# Editing a nanobody against a Rieske domain protein

Target, a Rieske domain-containing protein from Chloroflexota: MTIDVPPVPAPFPAGLAAPGSETGAWTSLLDVEALAPGAMCRVSRGELDLLLAWTDAGIVVTDDRCPHMSAPLSIGMLAGCVVACPLHEGRFDLCSGDPVRMPTTGGLDPDGVYHPTWSPSGGDPKVDPPGKKAEARRLTRVRRIRFYPVRIVAGSTRGNGARGVIEARLPTPAG

Starting nanobody: DVQLQASGGGSVQAGGSLRLSCVASQNISDLDMLGWYRQVPGSQRERVALIWKEEIAYAGSVEGRFTISRDNAKNSIYLQMNNLKPEDSAVYYCRAGLTKPYWGQGTQVTVSS

The two are predicted to dock like this:
């Protein structure tokens, strides 16, 4: 028996609005029925590729890109508020915007603190040969996740919109 | 639409190897993501391996034992599975496409102890 979890926006992390989103237009993204609790999905609007995630704290909308190397988060794993990036084992909290586990390739966290490479198996981490690639990875900064404001509005369509429609405030296209 | 046909599953004893193949109906070089997933009854389908752009990633439980590859000339995606364990028993599905995913029909892998 599936427990009916009400679709509500997660609390919005202070200071982490996506650029231009706070003055942007509300845009319909997805009927609530198309997203189950604990699930993620990718929705594209214009130039934006968005991640919709139903976290333990409610529904969030972010860019569908890992803060490390921009891999799509939507093909990773979500557990509670934490999304695991599909490429480098980084883990990011979709309820706060912070990394909670740095990628295996290491780098700088959002505060500029260096974290070395590591291995999921607990063995010796893979170390790049000296050169341009090793230097670039050492200097790569993991960013905090940025969020689009979210609301759930009443649907106008029968069946598919009965639990509401997920809308997000998206920046106005230039020009 | 892309159609995917998976094959190569079977029964094998623990420690053995299998090679899965997935043939696409059209050019796989046009697809933005390729991958292998697996599912046991009663569980969600889980990612095993993927290719996105030039990046390859594996689930931690299979890293070092499984290798995903592609052959664009044959429109094929492969999964070489070595040192198989009973925990690897599942139906394996190939996937293509990120925004609109296409799935193969699945191929059963059974690993006996």
């Amino acid at each position: 028996m599936t427990i009916d979890v009400p679709p509500v926006p997660a609390p919005f992390p202070a200071g982490l609005a996506a650029p231009g989103s706070e003055t942007g237009a509300w845009t319909s993204l997805l009927d609530v029925e198309a997203l189950a609790p604990g699930a993620m999905c990718r929705v594209s609007r214009g130039e934006l590729d968005l991640l919709l995630a139903w976290t333990d704290a409610g529904i969030v909308v972010t860019d569908d890109r890992c803060p490390h190397m921009s891999a799509p988060l939507s093909i990773g794993m979500l557990a509670g508020c934490v999304v695991a990036c599909p490429l480098h084992e980084g883990r990011f909290d979709l309820c706060s915007g912070d990394p909670v586990r740095m990628p295996t390739t290491g780098g700088l966290d959002p505060d500029g603190v260096y974290h070395p490479t590591w291995s999921p198996s607990g063995g010796d981490p893979k170390v790049d040969p000296p050169g341009k690639k090793a230097e670039a990875r050492r200097l790569t900064r993991v960013r905090r996740i940025r969020f689009y404001p979210v609301r759930i509005v009443a649907g106008s369509t029968r069946g598919n919109g009965a639990r509401g429609v997920i809308e997000a405030r998206l920046p106005t296209p230039a020009g | 639409d892309v159609q995917l046909q998976a094959s190569g599953g079977g029964s094998v004893q623990a420690g053995g190897s299998l090679r899965l193949s997935c043939v696409a109906s059209q050019n796989i070089s046009d697809l933005d993501m390729l991958g292998w997933y697996r599912q046991v009854p009663g569980s969600q389908r889980e990612r095993v391996a993927l290719i996105w752009k030039e990046e390859i990633a594996y689930a931690g439980s299979v890293e070092g034992r499984f290798t995903i590859s592609r052959d664009n000339a044959k429109n094929s995606i492969y999964l070489q599975m070595n040192n198989l364990k009973p925990e690897d028993s599942a139906v394996y599905y190939c996937r293509a496409g990120l925004t609109k995913p296409y799935w193969g029909q699945g191929t059963q892998v059974t690993v006996s102890s």

The starting site centred on a hydrophobic patch formed by the target's Ala71, Pro72, Ile75 and Leu87, with Arg42 and Glu89 nearby. Numbering is sequential along each chain, not by an antibody scheme. Nothing was measured in a lab: structures and outcomes alike were computed. Each candidate was compared with the working design, the best so far.

## Leu98Phe

Binder Leu98, in CDR3, packed against target Arg42, Pro72 and Ile75. Per the model, binding fell sharply after Leu98Phe. No reliable pose emerged, perhaps because the ring was too bulky here.

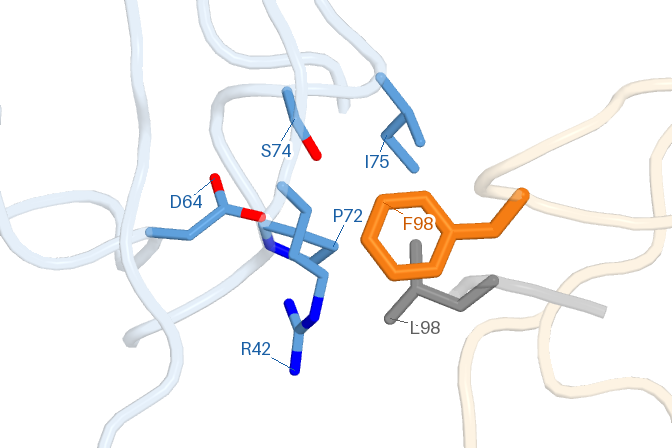
Leu98Phe near target Arg42, Pro72 and Ile75, with the old side chain gray, the new one orange and target residues blue. The close-ups each come from a single predicted structure, whose polar contacts are dashed; the text counts only contacts that most of the models share.

## Leu98Ser

This edit put a small polar residue in place of the same leucine. Put simply, the binder was predicted to stick less tightly. Its placement was uncertain; serine probably offered too little nonpolar surface.

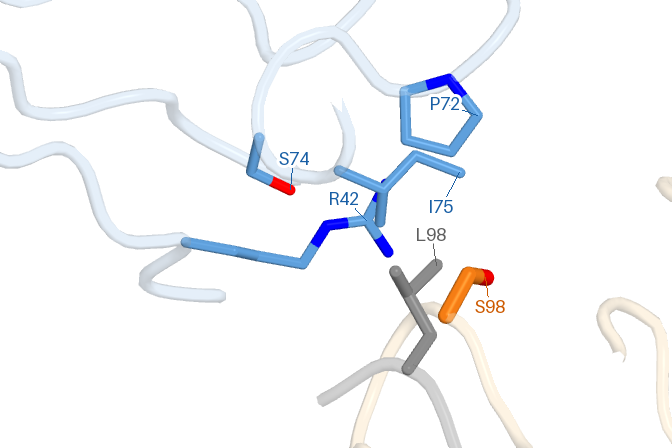
Leu98Ser near target Arg42, Pro72 and Ile75.

## Ala57Asn

Binder Ala57, in CDR2, rested against target Leu87. If Ala57Asn went ahead, the working design was expected to remain the better binder. The candidate had no dependable pose, and a larger, polar group may have fitted poorly beside that leucine.

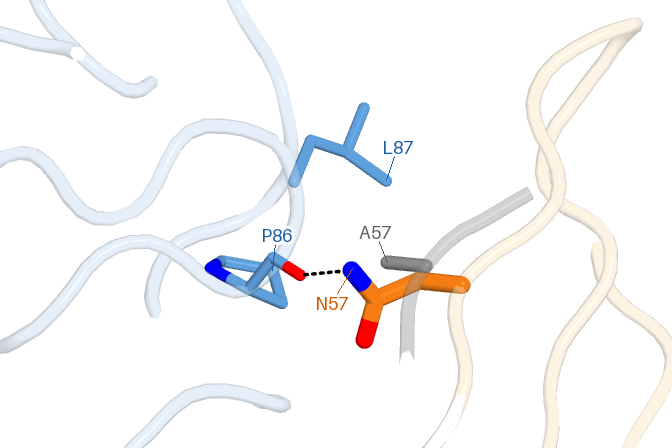
Ala57Asn near target Pro86 and Leu87.

## Leu98Lys

Lysine replaced the leucine lying against target Arg42, Pro72 and Ile75. Modelled binding dropped steeply. No pose was trustworthy, plausibly because the edit brought positive charge to a nonpolar contact beside an arginine.

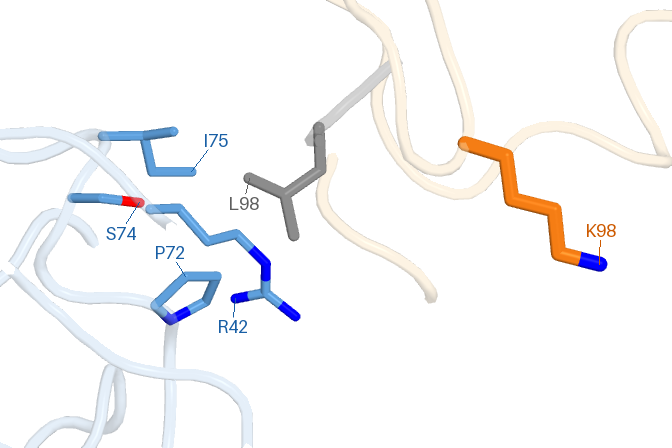
Leu98Lys overlaid on the earlier pose, near target Arg42, Pro72 and Ile75.

## Leu50Arg, Glu55His, Tyr58Phe and Thr99Asn

In CDR2, Leu50 packed against target Ile75, Glu55 met target Leu87, and Tyr58 grazed target Glu89. CDR3's Thr99 hydrogen-bonded to target Arg42. Together, the edits were predicted to loosen binding greatly. The pose was unresolved, and no single edit could be blamed.

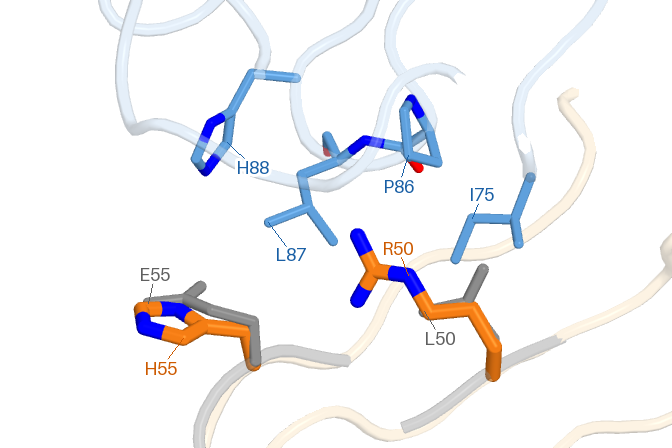
Leu50Arg and Glu55His overlaid on the earlier pose, near target Ile75, Pro86, Leu87 and His88.

## Leu98Gly

This edit removed the side chain touching target Arg42, Pro72 and Ile75. With it, the working design would be much the better binder by prediction. No convincing pose formed; lost packing and a floppier loop were both plausible causes.

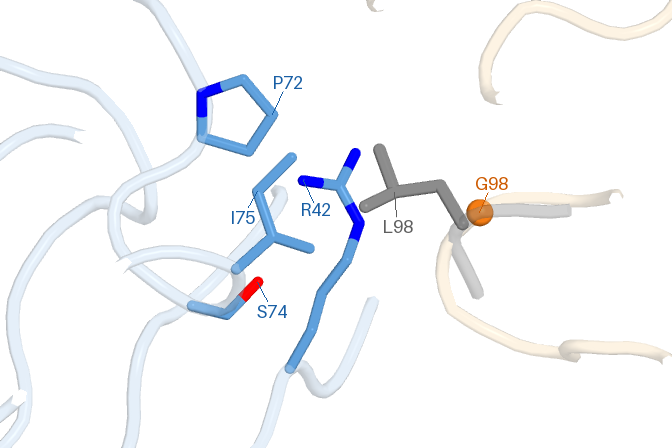
Leu98Gly overlaid on the earlier pose, near target Arg42, Pro72 and Ile75.

## Leu50Gln, Trp52Leu, Ala57Pro and Thr99Asp

Binder Trp52, in CDR2, covered target Ala71, Pro72 and Leu87. Binder Leu50, Ala57 and Thr99 met target Ile75, Leu87 and Arg42, respectively. Computed binding moved far downward, without a reliable pose. Reduced hydrophobic coverage may have contributed, though the edits were not separated.

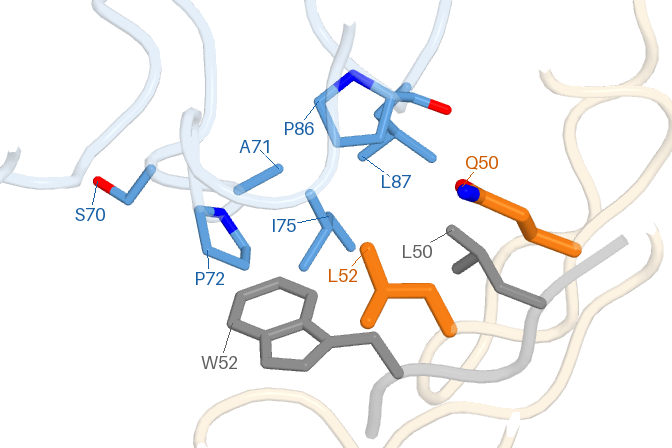
Trp52Leu and Leu50Gln near target Ala71, Pro72, Ile75 and Leu87.

## Leu98Ile

The leucine against target Arg42, Pro72 and Ile75 became its isomer. Leu98Ile was predicted to make the binder stick more tightly, and it entered the working design. Isoleucine kept all three contacts, while binder Thr99 lost its hydrogen bond to Arg42. The contacts did not explain the gain, but branching nearer the backbone may have improved the fit.

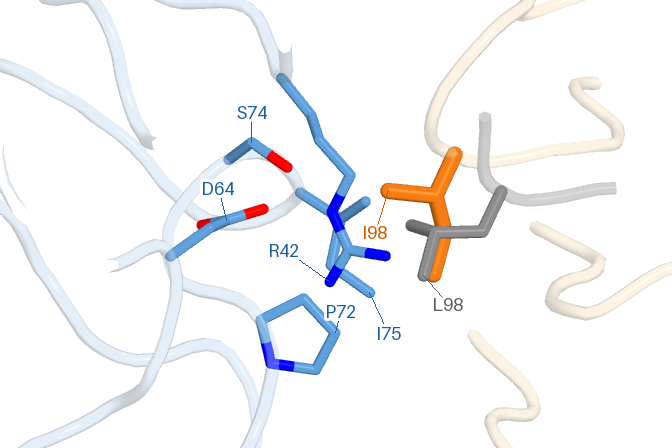
Leu98Ile near target Arg42, Pro72 and Ile75.

## Met33Leu, Trp52Tyr, Glu55Asp and Ile98Leu

CDR1's Met33 touched target Ile75. Binder Trp52 covered target Ala71, Pro72 and Leu87, binder Glu55 also met Leu87, and binder Ile98 lay against target Arg42, Pro72 and Ile75. Had these edits gone ahead, predicted binding would have been far weaker.

Leu33 and Tyr52 kept their predecessors' partners, but Asp55 only grazed target Leu87. Leu98 lost target Ile75, and binder Tyr37 lost a hydrogen bond to that residue's backbone. Undoing the isoleucine edit probably accounted for part of the decline.

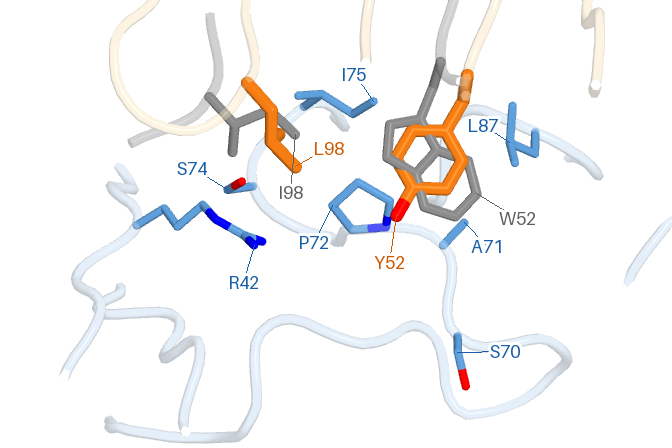
Ile98Leu and Trp52Tyr near target Arg42, Pro72, Ile75 and Leu87.

## Ile56Ser, Ala57Gly, Tyr58Val and Thr99Asp

Binder Ile56 had no steady contact, while Ala57 packed against target Leu87, Tyr58 brushed target Glu89, and Thr99 leaned on target Arg42. Per the model, binding moved upward, and all four edits were carried forward.

Ser56 made a backbone hydrogen bond to target His88, although Gly57, Val58 and Asp99 touched the target only lightly. Binder Met33 gained target Pro72, and binder Trp52 gained target Ser70. Binder Glu63 traded a salt bridge with target Lys126 for a hydrogen bond to target Ser119. The binder also lost Tyr37's hydrogen bond and Glu55's packing on target Leu87. Smaller CDR2 residues may have let the loop resettle, but no edit could be credited alone.

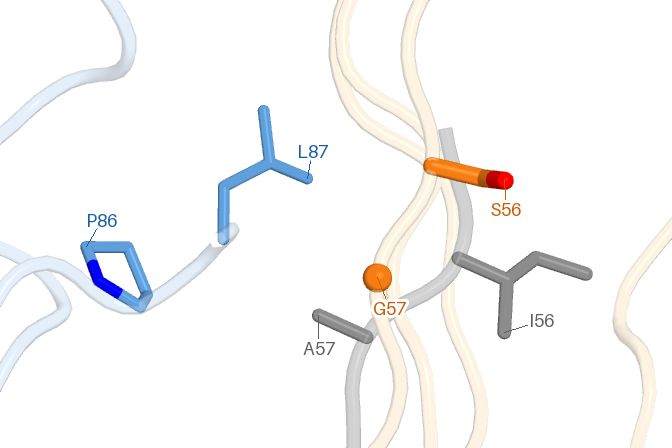
Ala57Gly and Ile56Ser near target Pro86 and Leu87.

## Leu50Ala

Binder Leu50 now packed against target Pro86. Shortening it was predicted to loosen binding. Alanine only skimmed target Pro86 and Leu87, and new contacts from binder Met33, Glu63 and Arg95 apparently could not replace the lost packing.

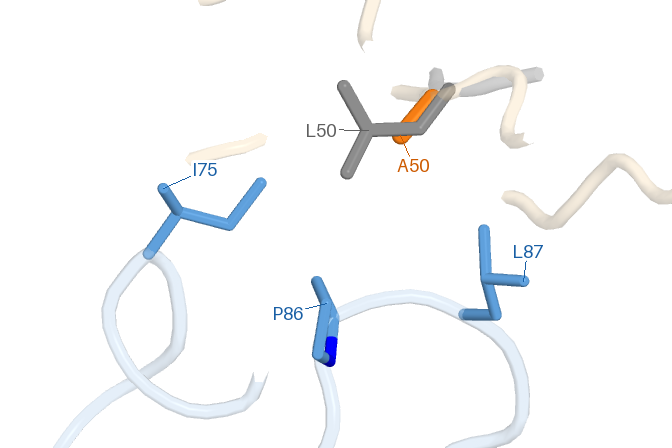
Leu50Ala near target Ile75, Pro86 and Leu87.

## Met33Leu

Binder Met33 lay against target Pro72 and Ile75. With Met33Leu alone, the working design was predicted to be outperformed, so the edit was kept. Leucine touched only Ile75, while binder Asp99 gained packing and a salt bridge with target Arg42. The benefit may therefore have been indirect. This edit had also appeared in a much poorer candidate, showing how a group can hide a useful change.

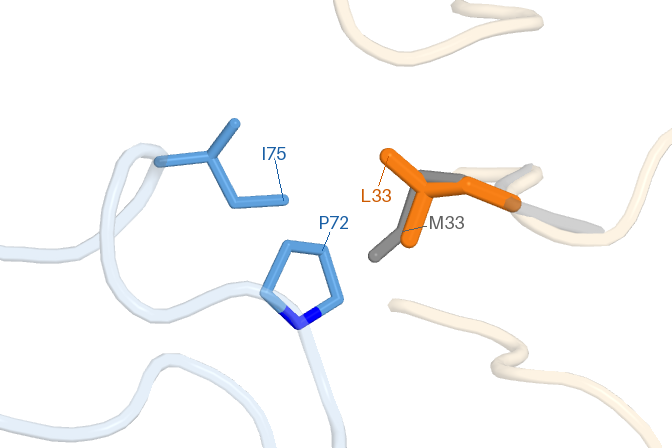
Met33Leu near target Pro72 and Ile75.

## Glu55Thr, Ser56Lys, Ala59Gly and Arg95Lys

Binder Glu55 packed against target Met69 and formed a salt bridge with target Arg137, while Ser56 made its backbone bond to target His88. Binder Ala59 and Arg95 grazed target Glu89 and Ile75, respectively. Modelled binding fell sharply.

Thr55 touched target Leu87 instead of its predecessor's partners, and binder Trp52 lost a hydrogen bond to the backbone of target Met69. The other edited positions kept their contacts. Losing hold around Met69 was a possible cause, though it was not isolated.

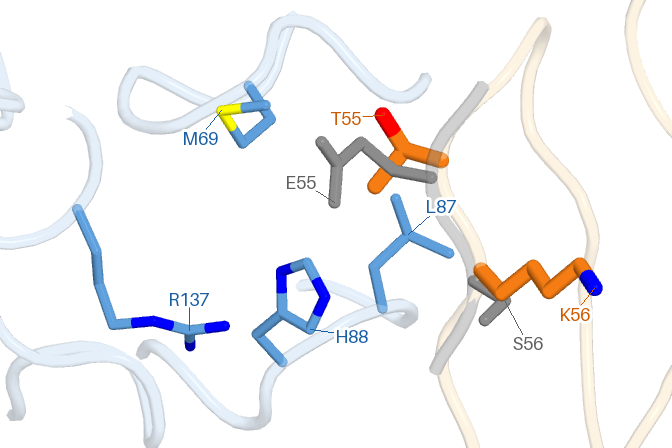
Glu55Thr and Ser56Lys near target Met69, Leu87, His88 and Arg137.

## Ser56Phe

Binder Ser56 reached target His88 through a backbone hydrogen bond. With phenylalanine, the binder was expected to stick about as before, and serine stayed. The bond persisted, presumably because it did not depend on the side chain.

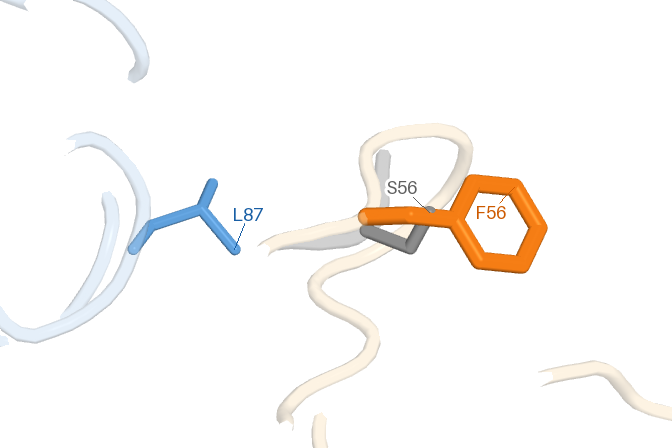
Ser56Phe near target Leu87.

## Glu55Leu

Binder Glu55 touched target Met69 and paired with target Arg137. If Glu55Leu went ahead, the working design would be roughly matched in predicted binding, so the edit was not adopted. Leucine packed against target Met69, Leu87 and His88, which seemingly offset the lost salt bridge.

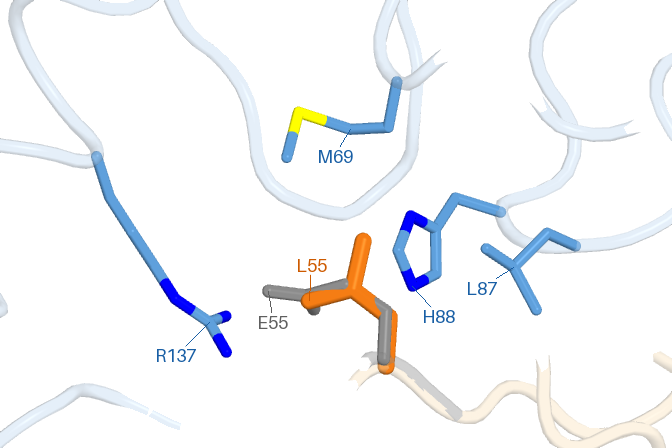
Glu55Leu near target Met69, Leu87, His88 and Arg137.

## Val58Lys

Binder Val58 lightly touched target Leu87 and Glu89. Computed binding moved downward after Val58Lys. Lysine made the same faint contacts and no salt bridge with Glu89, leaving the decline unexplained.

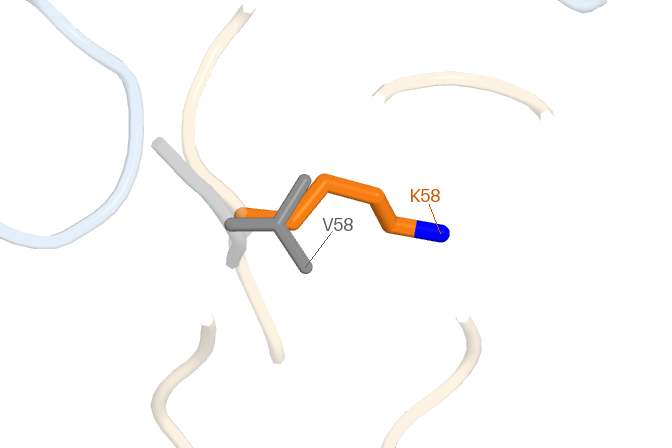
Val58Lys, with no target residue close enough to be drawn.

## Leu50Tyr

Tyrosine replaced the binder leucine resting on target Pro86. The binder was predicted to stick far less tightly, and no credible pose remained. Given the alanine result, this position seemed to need a hydrophobic side chain of intermediate size.

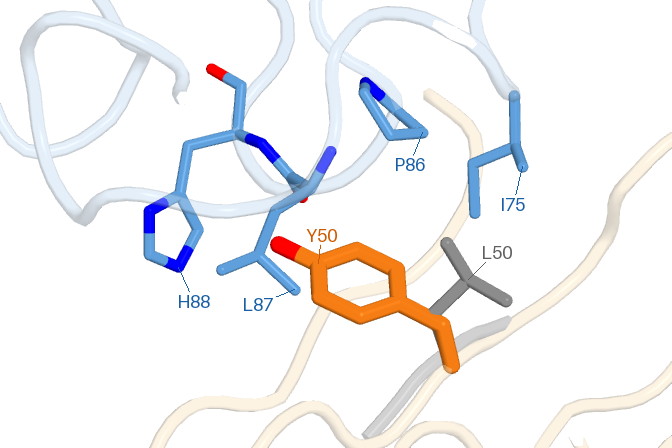
Leu50Tyr overlaid on the earlier pose, near target Ile75, Pro86, Leu87 and His88.

## The final design

The best design overall carried Met33Leu, Ile56Ser, Ala57Gly, Tyr58Val, Leu98Ile and Thr99Asp. Its predicted binding was far better than the starting nanobody's, with moderate confidence in the interface.

Final sequence: DVQLQASGGGSVQAGGSLRLSCVASQNISDLDLLGWYRQVPGSQRERVALIWKEESGVAGSVEGRFTISRDNAKNSIYLQMNNLKPEDSAVYYCRAGIDKPYWGQGTQVTVSS

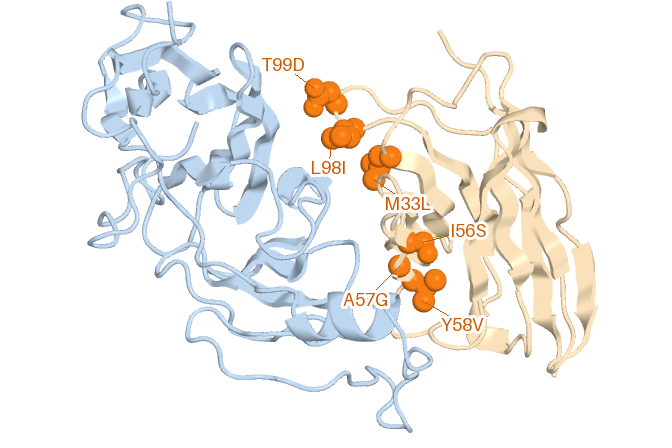
The whole final complex, with the target pale blue, the binder pale orange and side chains that differ from the start as orange spheres.

## What this target wants from a binder

The predictions favored closely sized aliphatic side chains: isoleucine at binder position 98 against target Arg42 and Pro72, leucine at 33 against target Ile75, and leucine at 50 against target Pro86. Binder Trp52 covered target Ser70 through Pro72 and Leu87, although it was never edited alone.

Polar contacts surrounded this core. Binder Asp99 paired with target Arg42, and framework Arg47 with target Glu89. Backbone hydrogen bonds joined binder Ser56 and Gly60 to target His88 and Glu89, but the framework contacts went untested. Position 55 accepted either glutamate or leucine, position 56 either serine or phenylalanine, and Gly57 and Val58 were favored only as part of a group.

The edits to avoid, by prediction, were phenylalanine, lysine, serine or glycine at 98, alanine or tyrosine at 50, asparagine at 57 and lysine at 58.